# Mutations in an antibody Fv modelled against Listeria FlaR

The target was the DNA topology modulation protein FlaR from Listeria kieliensis.

Target sequence: MMKIWMIGSVASGKTTLARKWQQELGIPYFELDIFVHGPKEDRFKRSKKEQWHEIKEMDKAGNWIVEGTYRESYHDLFRLADWVIFLDPPLALRKKRIWRRYLKQKWGLEKSHYSSNLKMLQAMYRWTKAFEKNRPAFLEMLERDSNHYICIQDETELEPLLEHLKDSLSKKMTEKD

Starting Fv, with heavy chain (HC) and light chain (LC) each numbered sequentially: VH: QVQLVQSGAEVKKPGSSVKVSCKASGGTISSSRFSWVRQAPGQGLEWMGWINSYIGKTNYAQKFQGRVIITADESSNTAYMELNSLKSEDTAVYYCAKNVPTEIRGLWIYKNPGFIIWGQGTMVTVSS VL: DIVLTQTPLSLPVSLGDQASISCRSSQSLVSSSGITRLHWYLQKPGQSPKLLIYKVSNRASGVPDRFSGSGSGTDFTLKISRVEAEDLGVYFCSQDDEDFRVTFGAGTKLELK

Folding the sequences together gives this model.
């Protein structure tokens, strides 16, 4: 089974990693934020039951990569995931990435979007601070509730695991035939 | 490879205290708990408690609550267990123990196992 | 809190015999995430305990495949398909709960007849 949850704080690089692995493993990729808010751009959260329904629909694929932060509403995702990958680059790097994202948006946006982007910048730093405060409890949860978990600071550390999973996927397809 | 080396045997009088050390060496270790387990002569294993210095938390078995103090010194990579108000029933071998992550192709994977690494044990004899 | 009851407490065997050791818990060991943290250790005379089986059925590194673990809920079994001299000693089951508190069974002494 290859059910992978890529988890991290804002600007951890989890989306980039998930898309790379989708291409290399040939399995479906999903974003938890879409399950939480749906595809509409201005929407509030789905209920816990609705979020879980979307996760159960995703699980029908058999193998999957899902990326997103932890939310209590889908805690039971730990029951489905074979692998939890905590992408945890250094705090300074994450802060720099948030700042760079803000600058890119500022240069490409109108003035009214600039005001909205500044509030988002402040929110992202606030979320980063809250994550660091809760880190000990988060790490205990990974130990308690995940089947397998890996903590890494840089995505290149995962290349041995990616090759291991490629071998496992090829072997299972041969055995089914 | 992680190794746990404990302090030497001790003989104590009832009512006194003992402090056993457990030094970790070798290998890279993510944050993990240092646990203490004791074994009276001819008896089974009895978990006493643990410390996780990364999160600053301790947890003690109810039987030892109020008598045991588990601490850690990160600069020396050493955990300590202090047992107070010793009785003859506290005569035992005291072990420190830890989990260690599993390695696949140079990557450390946490499978949530039991105690993989044990110290050699420290005999504490309480007699008058 | 959780009590683990091992049977038998003493198991005399001849080399080559199959051995089976039971561990029963006072409550279900299945966590809220579906994980069961029931482990088995072997302690040979004069040695520290050594992990054999973790999470019910997973052999630790270097453990021969003649050792197997099984069970669910409250009832767990360790089996040795062909006992060898190096297998003699005391076997302990162990669990850790959602707060990582640990309890052990009383032990089963595997010894020659």

All structures and effects on binding described here were predicted by computation, not measured.

## 1. HC 57 and 110

The starting design was the initial reference. HC lysine 57, salt-bridged to target Glu140, was mutated to arginine, and HC tyrosine 110 to serine. Tyr110 had rested against target Tyr149, sharing a backbone hydrogen bond with it. Predicted binding was reduced. Both sites kept their interactions, and Arg57 added packing against Glu140, so the contacts did not explain the decline.

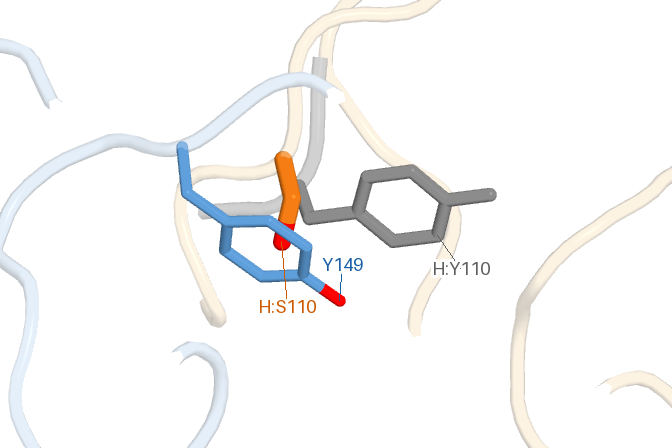
HC tyrosine 110 to serine beside target Tyr149, with the old side chain gray, the new one orange and the target blue. Throughout, dashed lines are the polar contacts of just the one model drawn; the text follows the consensus of the predictions, so the two can differ.

## 2. LC 100

LC phenylalanine 100, which lay against target Glu143 and Arg144, was changed to tyrosine. The calculation strongly disfavored this mutation. No reliable complex emerged, possibly because the added hydroxyl was hard to accommodate there.

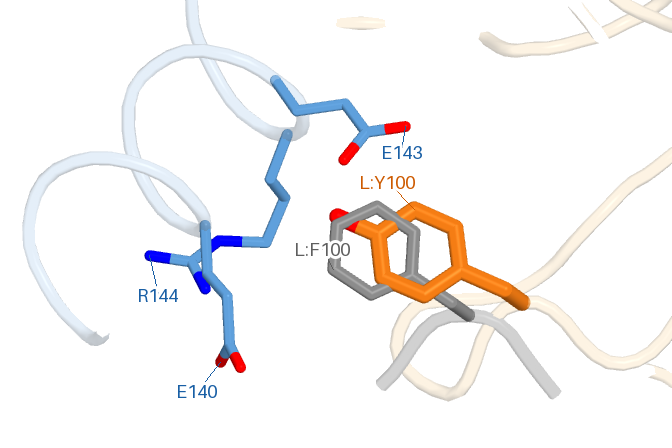
LC phenylalanine 100 to tyrosine, with target Glu140, Glu143 and Arg144.

## 3. HC 109 and 110, LC 33

This variant combined HC isoleucine 109 to methionine, HC tyrosine 110 to asparagine and LC serine 33 to asparagine. The original residues touched target Trp83 and Ile150, Tyr149, and Asp145, respectively. Predicted binding fell sharply. The binder could not be placed with confidence, and no single mutation could be blamed.

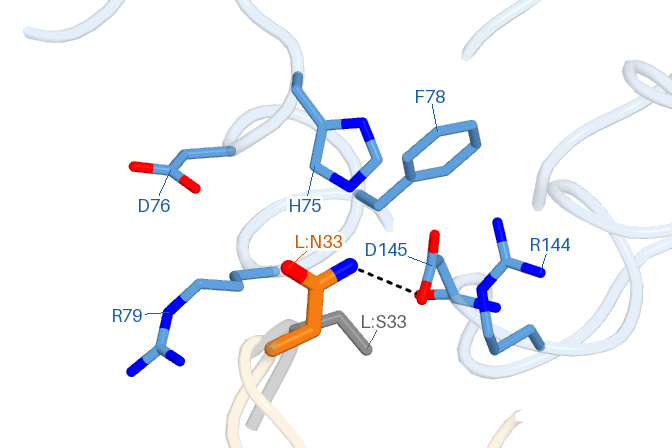
LC serine 33 to asparagine, near target Arg79, Arg144 and Asp145.

## 4. HC 102, 108 and 111

In CDR-H3, HC threonine 102 was mutated to aspartate, tryptophan 108 to asparagine and lysine 111 to alanine. Thr102 had no lasting target contact, Trp108 grazed target Ile150, and Lys111 met target His148. Predicted binding improved, and this became the reference.

Those contacts persisted, so the larger side chains appeared dispensable. LC Ser33 gained a hydrogen bond to target Asp145, while LC Glu98 no longer sat close to that acid. Reduced repulsion may have contributed.

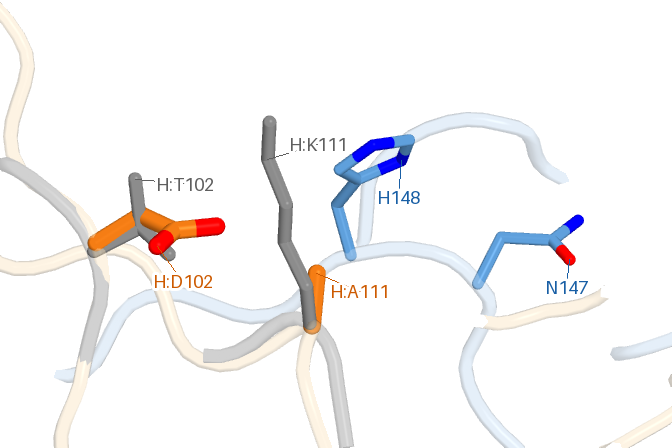
HC lysine 111 to alanine and threonine 102 to aspartate, with target Asn147 and His148.

## 5. HC 54, 107 and 110

The mutations were HC tyrosine 54 to glutamate, leucine 107 to phenylalanine and tyrosine 110 to methionine. Tyr54 had contacted target Leu139, Leu107 target Ile150 and Leu161, and Tyr110 target Tyr149. Together they were predicted to be very harmful. No dependable structure resulted, although a new acid near target Glu140 and Glu143 was one plausible liability.

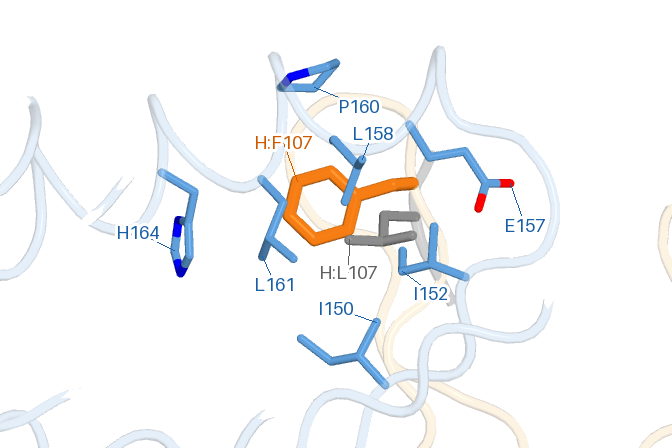
HC leucine 107 to phenylalanine, among target residues including Ile150, Leu158 and Leu161.

## 6. HC 116

HC isoleucine 116, a CDR-H3 residue without steady target contact, was changed to threonine. The calculation favored this variant, making it the reference. Thr116 also stayed clear of the target, but HC Ile109 exchanged contact with target His148 for His164, suggesting an indirect effect on the loop.

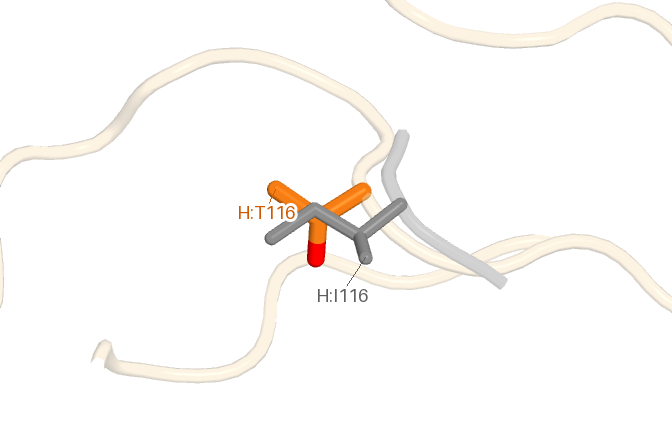
HC isoleucine 116 to threonine, with no target residue near enough to draw.

## 7. HC 32 and LC 100

HC serine 32 to glycine, at a CDR-H1 position not engaging the target, accompanied LC phenylalanine 100 to leucine, beside target Glu143 and Arg144. The pair was predicted to be helpful and was carried forward.

Leu100 retained contact with Arg144, and HC Ile55 reached target Glu140, although LC Glu98 again approached target Asp145. Leucine may have supplied enough nonpolar surface to cover the arginine's hydrocarbon stem, but its contribution could not be separated from the glycine's.

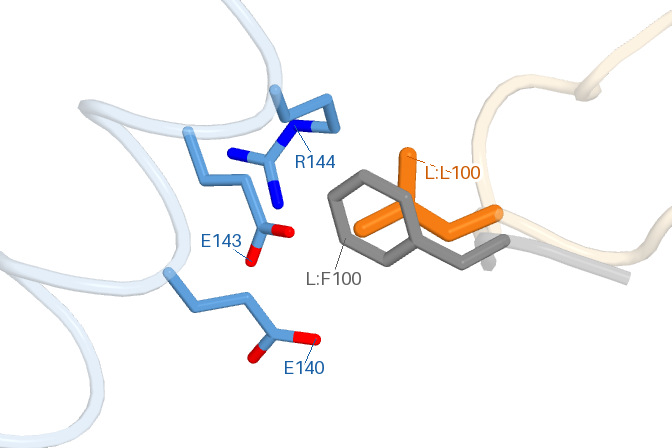
LC phenylalanine 100 to leucine, with target Glu140, Glu143 and Arg144.

## 8. HC 107 and LC 100

HC leucine 107, nestled against target Ile150, Leu158 and Leu161, was mutated to phenylalanine. LC leucine 100, against target Arg144, became isoleucine. Predicted binding was greatly reduced.

Phe107 lost Leu158 and touched target Pro160 and His164, while Ile100 lost steady target contact. Both replacements were hydrophobic, so shape was the likelier problem: a ring too broad, or a branch too near the backbone.

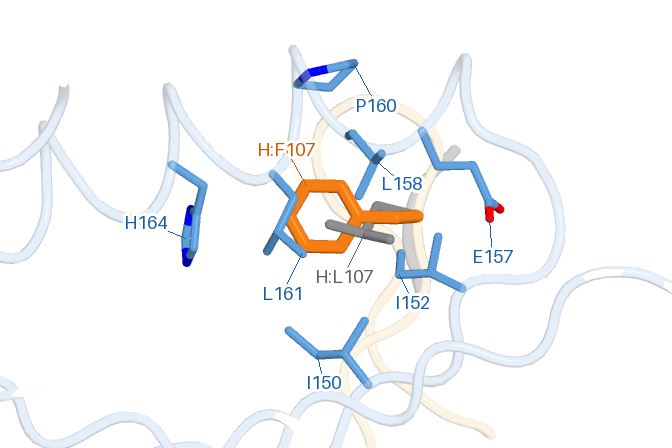
HC leucine 107 to phenylalanine, with target residues including Ile150, Leu158, Pro160 and His164.

## 9. LC 35

In CDR-L1, LC isoleucine 35 lay across target Asp145 and Ser146 and was changed to glycine. This was disfavored by the calculation. Gly35 made no lasting contact, and LC Lys55 lost a hydrogen bond to target Asn147. The isoleucine probably helped seat the LC against this target loop.

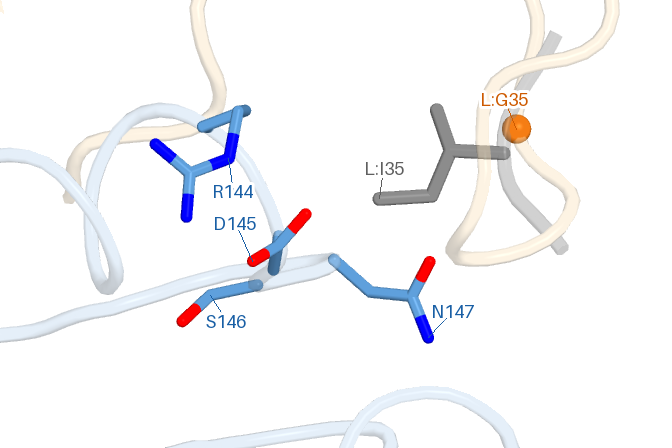
LC isoleucine 35 to glycine, beside target Arg144, Asp145, Ser146 and Asn147.

## 10. HC 33 and 105, LC 31

This variant carried HC arginine 33 to asparagine, HC arginine 105 to tyrosine and LC serine 31 to aspartate. Arg33 had formed a salt bridge with target Glu143, Arg105 had touched target Pro160, and Ser31 had brushed target Arg79. Predicted binding dropped steeply, and the docking became uncertain. Removing positive charge and adding negative charge plausibly clashed with this acid-rich surface.

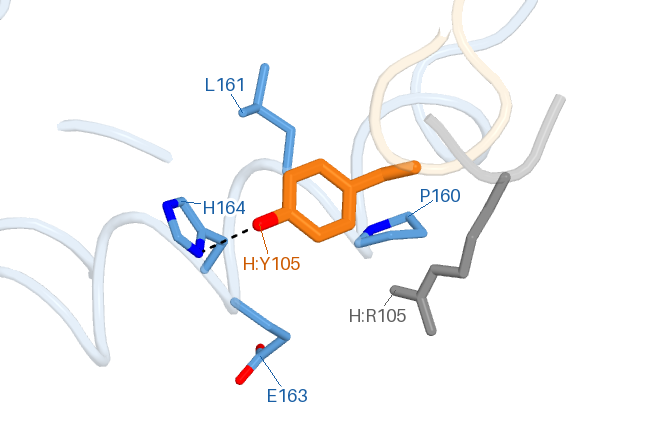
HC arginine 105 to tyrosine, near target Pro160, Leu161, Glu163 and His164.

## 11. HC 33, LC 33 and 34

HC arginine 33, the partner of target Glu143, was changed to histidine. LC serine 33, against target Asp145, became aspartate, and LC glycine 34, just reaching target Arg79, became tryptophan. The calculation heavily disfavored the combination.

The binder shifted. His33 offered a hydrogen bond in place of the salt bridge, and Asp33 disengaged, perhaps repelled by Asp145. Trp34 met target Phe78 and Arg79, but LC Ser32 lost its backbone hydrogen bond to Arg79.

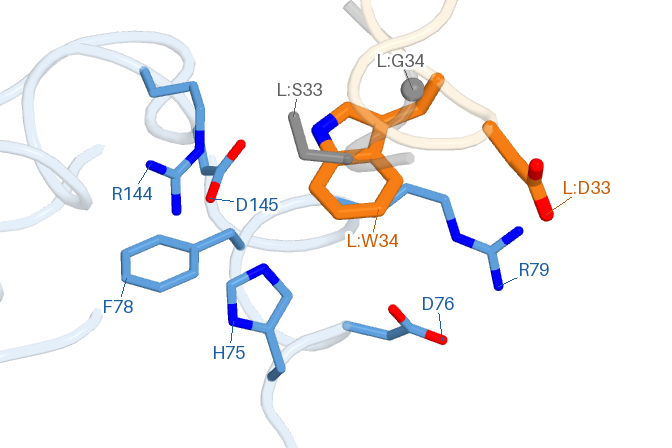
LC glycine 34 to tryptophan and serine 33 to aspartate, near target Phe78, Arg79 and Asp145.

## 12. HC 54 and 103, LC 32

HC tyrosine 54 to asparagine, HC glutamate 103 to threonine and LC serine 32 to glycine were combined. Tyr54 had leaned on target Leu139, Glu103 had no steady partner, and Ser32 had a backbone hydrogen bond to target Arg79. Predicted binding improved, giving a new reference.

Gly32 kept that bond, which needed no side chain. Asn54 only grazed Leu139, but HC Ile55 took up that contact, and HC Ile104 reached target Pro160. Removing an acid may also have helped.

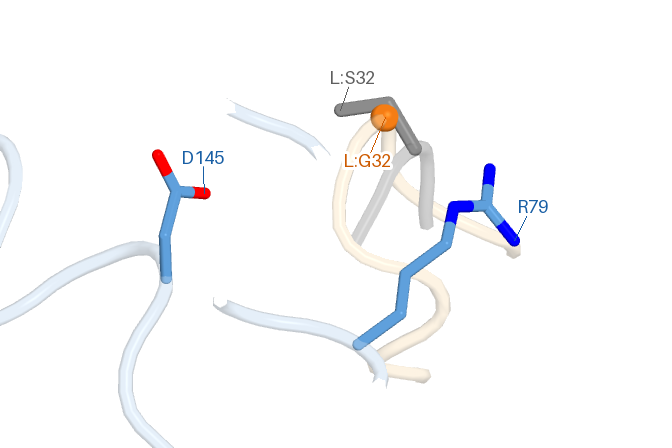
LC serine 32 to glycine, with target Arg79 and Asp145.

## 13. HC 105 and 110

HC arginine 105, touching target Pro160, was mutated to proline, and HC tyrosine 110, paired with target Tyr149, to phenylalanine. The variant was predicted to be markedly harmful.

Phe110 preserved the pairing and reached target Cys151, while Pro105 made only slight contact. HC Leu107 lost target Leu158, and LC Gly32 lost its bond to target Arg79. Proline may have distorted CDR-H3, though the missing hydroxyl could also have mattered.

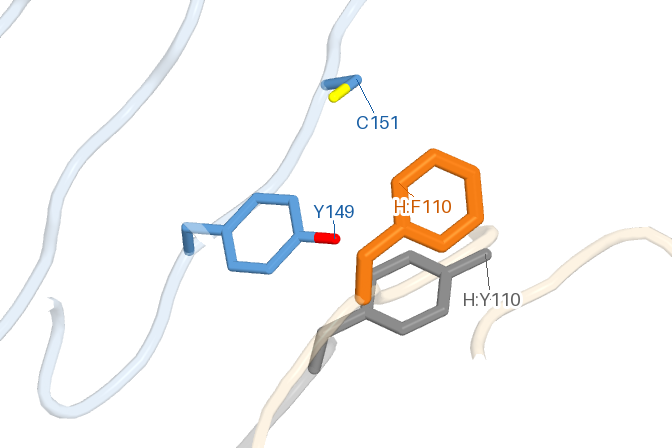
HC tyrosine 110 to phenylalanine, with target Tyr149 and Cys151.

## 14. HC 110, LC 31 and 32

HC tyrosine 110 to asparagine was joined by LC serine 31 to threonine and glycine 32 to arginine. Tyr110 had paired with target Tyr149, Ser31 had skimmed target Arg79, and Gly32 had bonded to Arg79 through its backbone. Predicted binding was reduced.

Asn110 added a hydrogen bond to the Tyr149 backbone. Arg32 formed a salt bridge with target Glu72 but approached the like-charged target Lys48. That repulsion, or the lost aromatic ring, may have outweighed the new bonds.

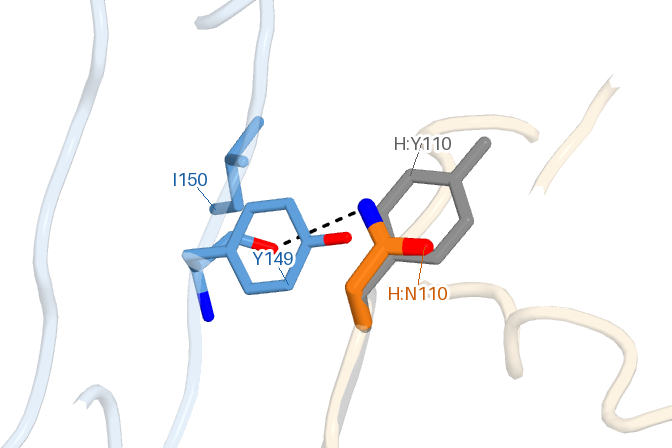
HC tyrosine 110 to asparagine, with target Tyr149 and Ile150.

## 15. HC 111

HC alanine 111, adjoining target His148, was changed to isoleucine. The calculation disfavored it. Ile111 still touched His148, but LC Lys55 lost its hydrogen bond to the backbone of target Asn147. The branched side chain may have nudged the neighboring contacts out of alignment.

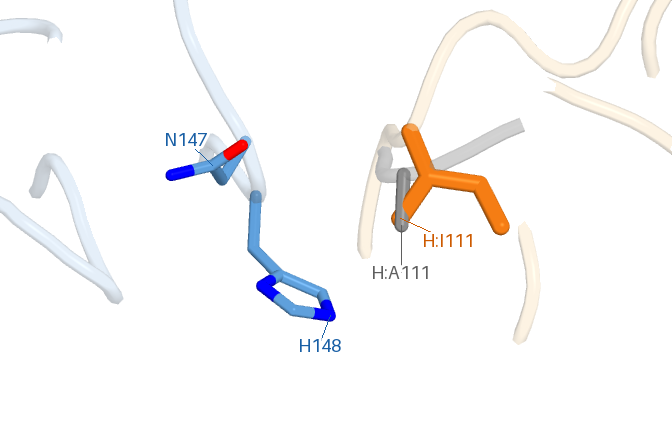
HC alanine 111 to isoleucine, beside target Asn147 and His148.

## 16. HC 57 and 115, LC 100

The mutations were HC lysine 57 to glutamate, HC phenylalanine 115 to lysine and LC leucine 100 to glycine. Lys57 had bridged to target Glu140, Phe115 had no stable target contact, and Leu100 now touched both target Glu143 and Arg144. Predicted binding declined.

None of the new residues engaged the target, the binder moved, and HC Arg33 lost its salt bridge to Glu143. Charge reversal and lost packing probably loosened the hold on this helix.

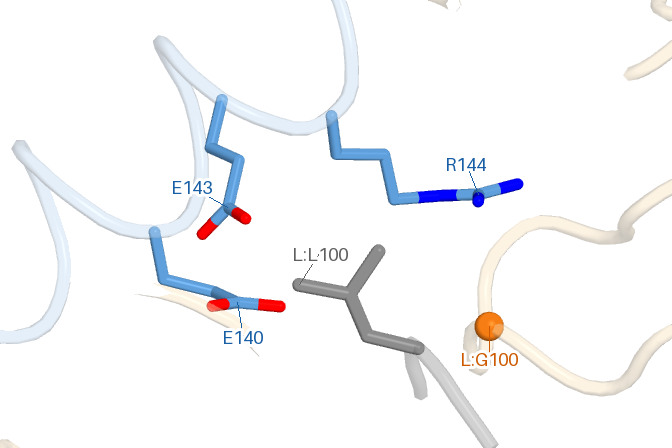
LC leucine 100 to glycine, with target Glu140, Glu143 and Arg144.

## The resulting design

Variant 12 was the best overall, accumulating the mutations of variants 4, 6, 7 and 12. Its predicted binding was greatly improved over the start, and its interface was modelled with confidence.

Final sequence: VH: QVQLVQSGAEVKKPGSSVKVSCKASGGTISSGRFSWVRQAPGQGLEWMGWINSNIGKTNYAQKFQGRVIITADESSNTAYMELNSLKSEDTAVYYCAKNVPDTIRGLNIYANPGFTIWGQGTMVTVSS VL: DIVLTQTPLSLPVSLGDQASISCRSSQSLVSGSGITRLHWYLQKPGQSPKLLIYKVSNRASGVPDRFSGSGSGTDFTLKISRVEAEDLGVYFCSQDDEDLRVTFGAGTKLELK

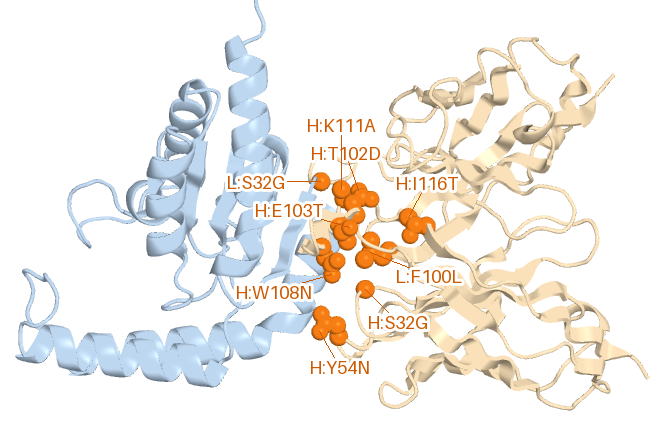
The final complex, with the target pale blue, the binder pale orange and the mutated side chains as orange spheres.

## What the predictions favored against FlaR

The predictions favored positive side chains facing the target's acidic helix, with HC Arg33 at Glu143 and HC Lys57 at Glu140. Aliphatic residues carried much of the packing: HC Ile55 on that helix, HC Leu107 and Ile109 around target Ile150, LC Ile35 over target Asp145 and Ser146, and LC Leu100 against target Arg144.

HC Tyr110 paired with the target strand at Tyr149. Every variant replacing it was disfavored, although it was never changed alone. Small residues suited HC 111 and LC 32, while LC Ser33, Arg37 and Lys55 supplied hydrogen bonds along target Arg144 to Asn147.

The clearest changes to avoid, each tested singly, were tyrosine at LC 100, glycine at LC 35 and isoleucine at HC 111. Combined mutations argued more tentatively against phenylalanine at HC 107, replacing HC Arg33 or Arg105, and placing acids opposite target acids. Extra contacts alone did not ensure better predicted binding, whereas every favored variant included a change away from direct target contact.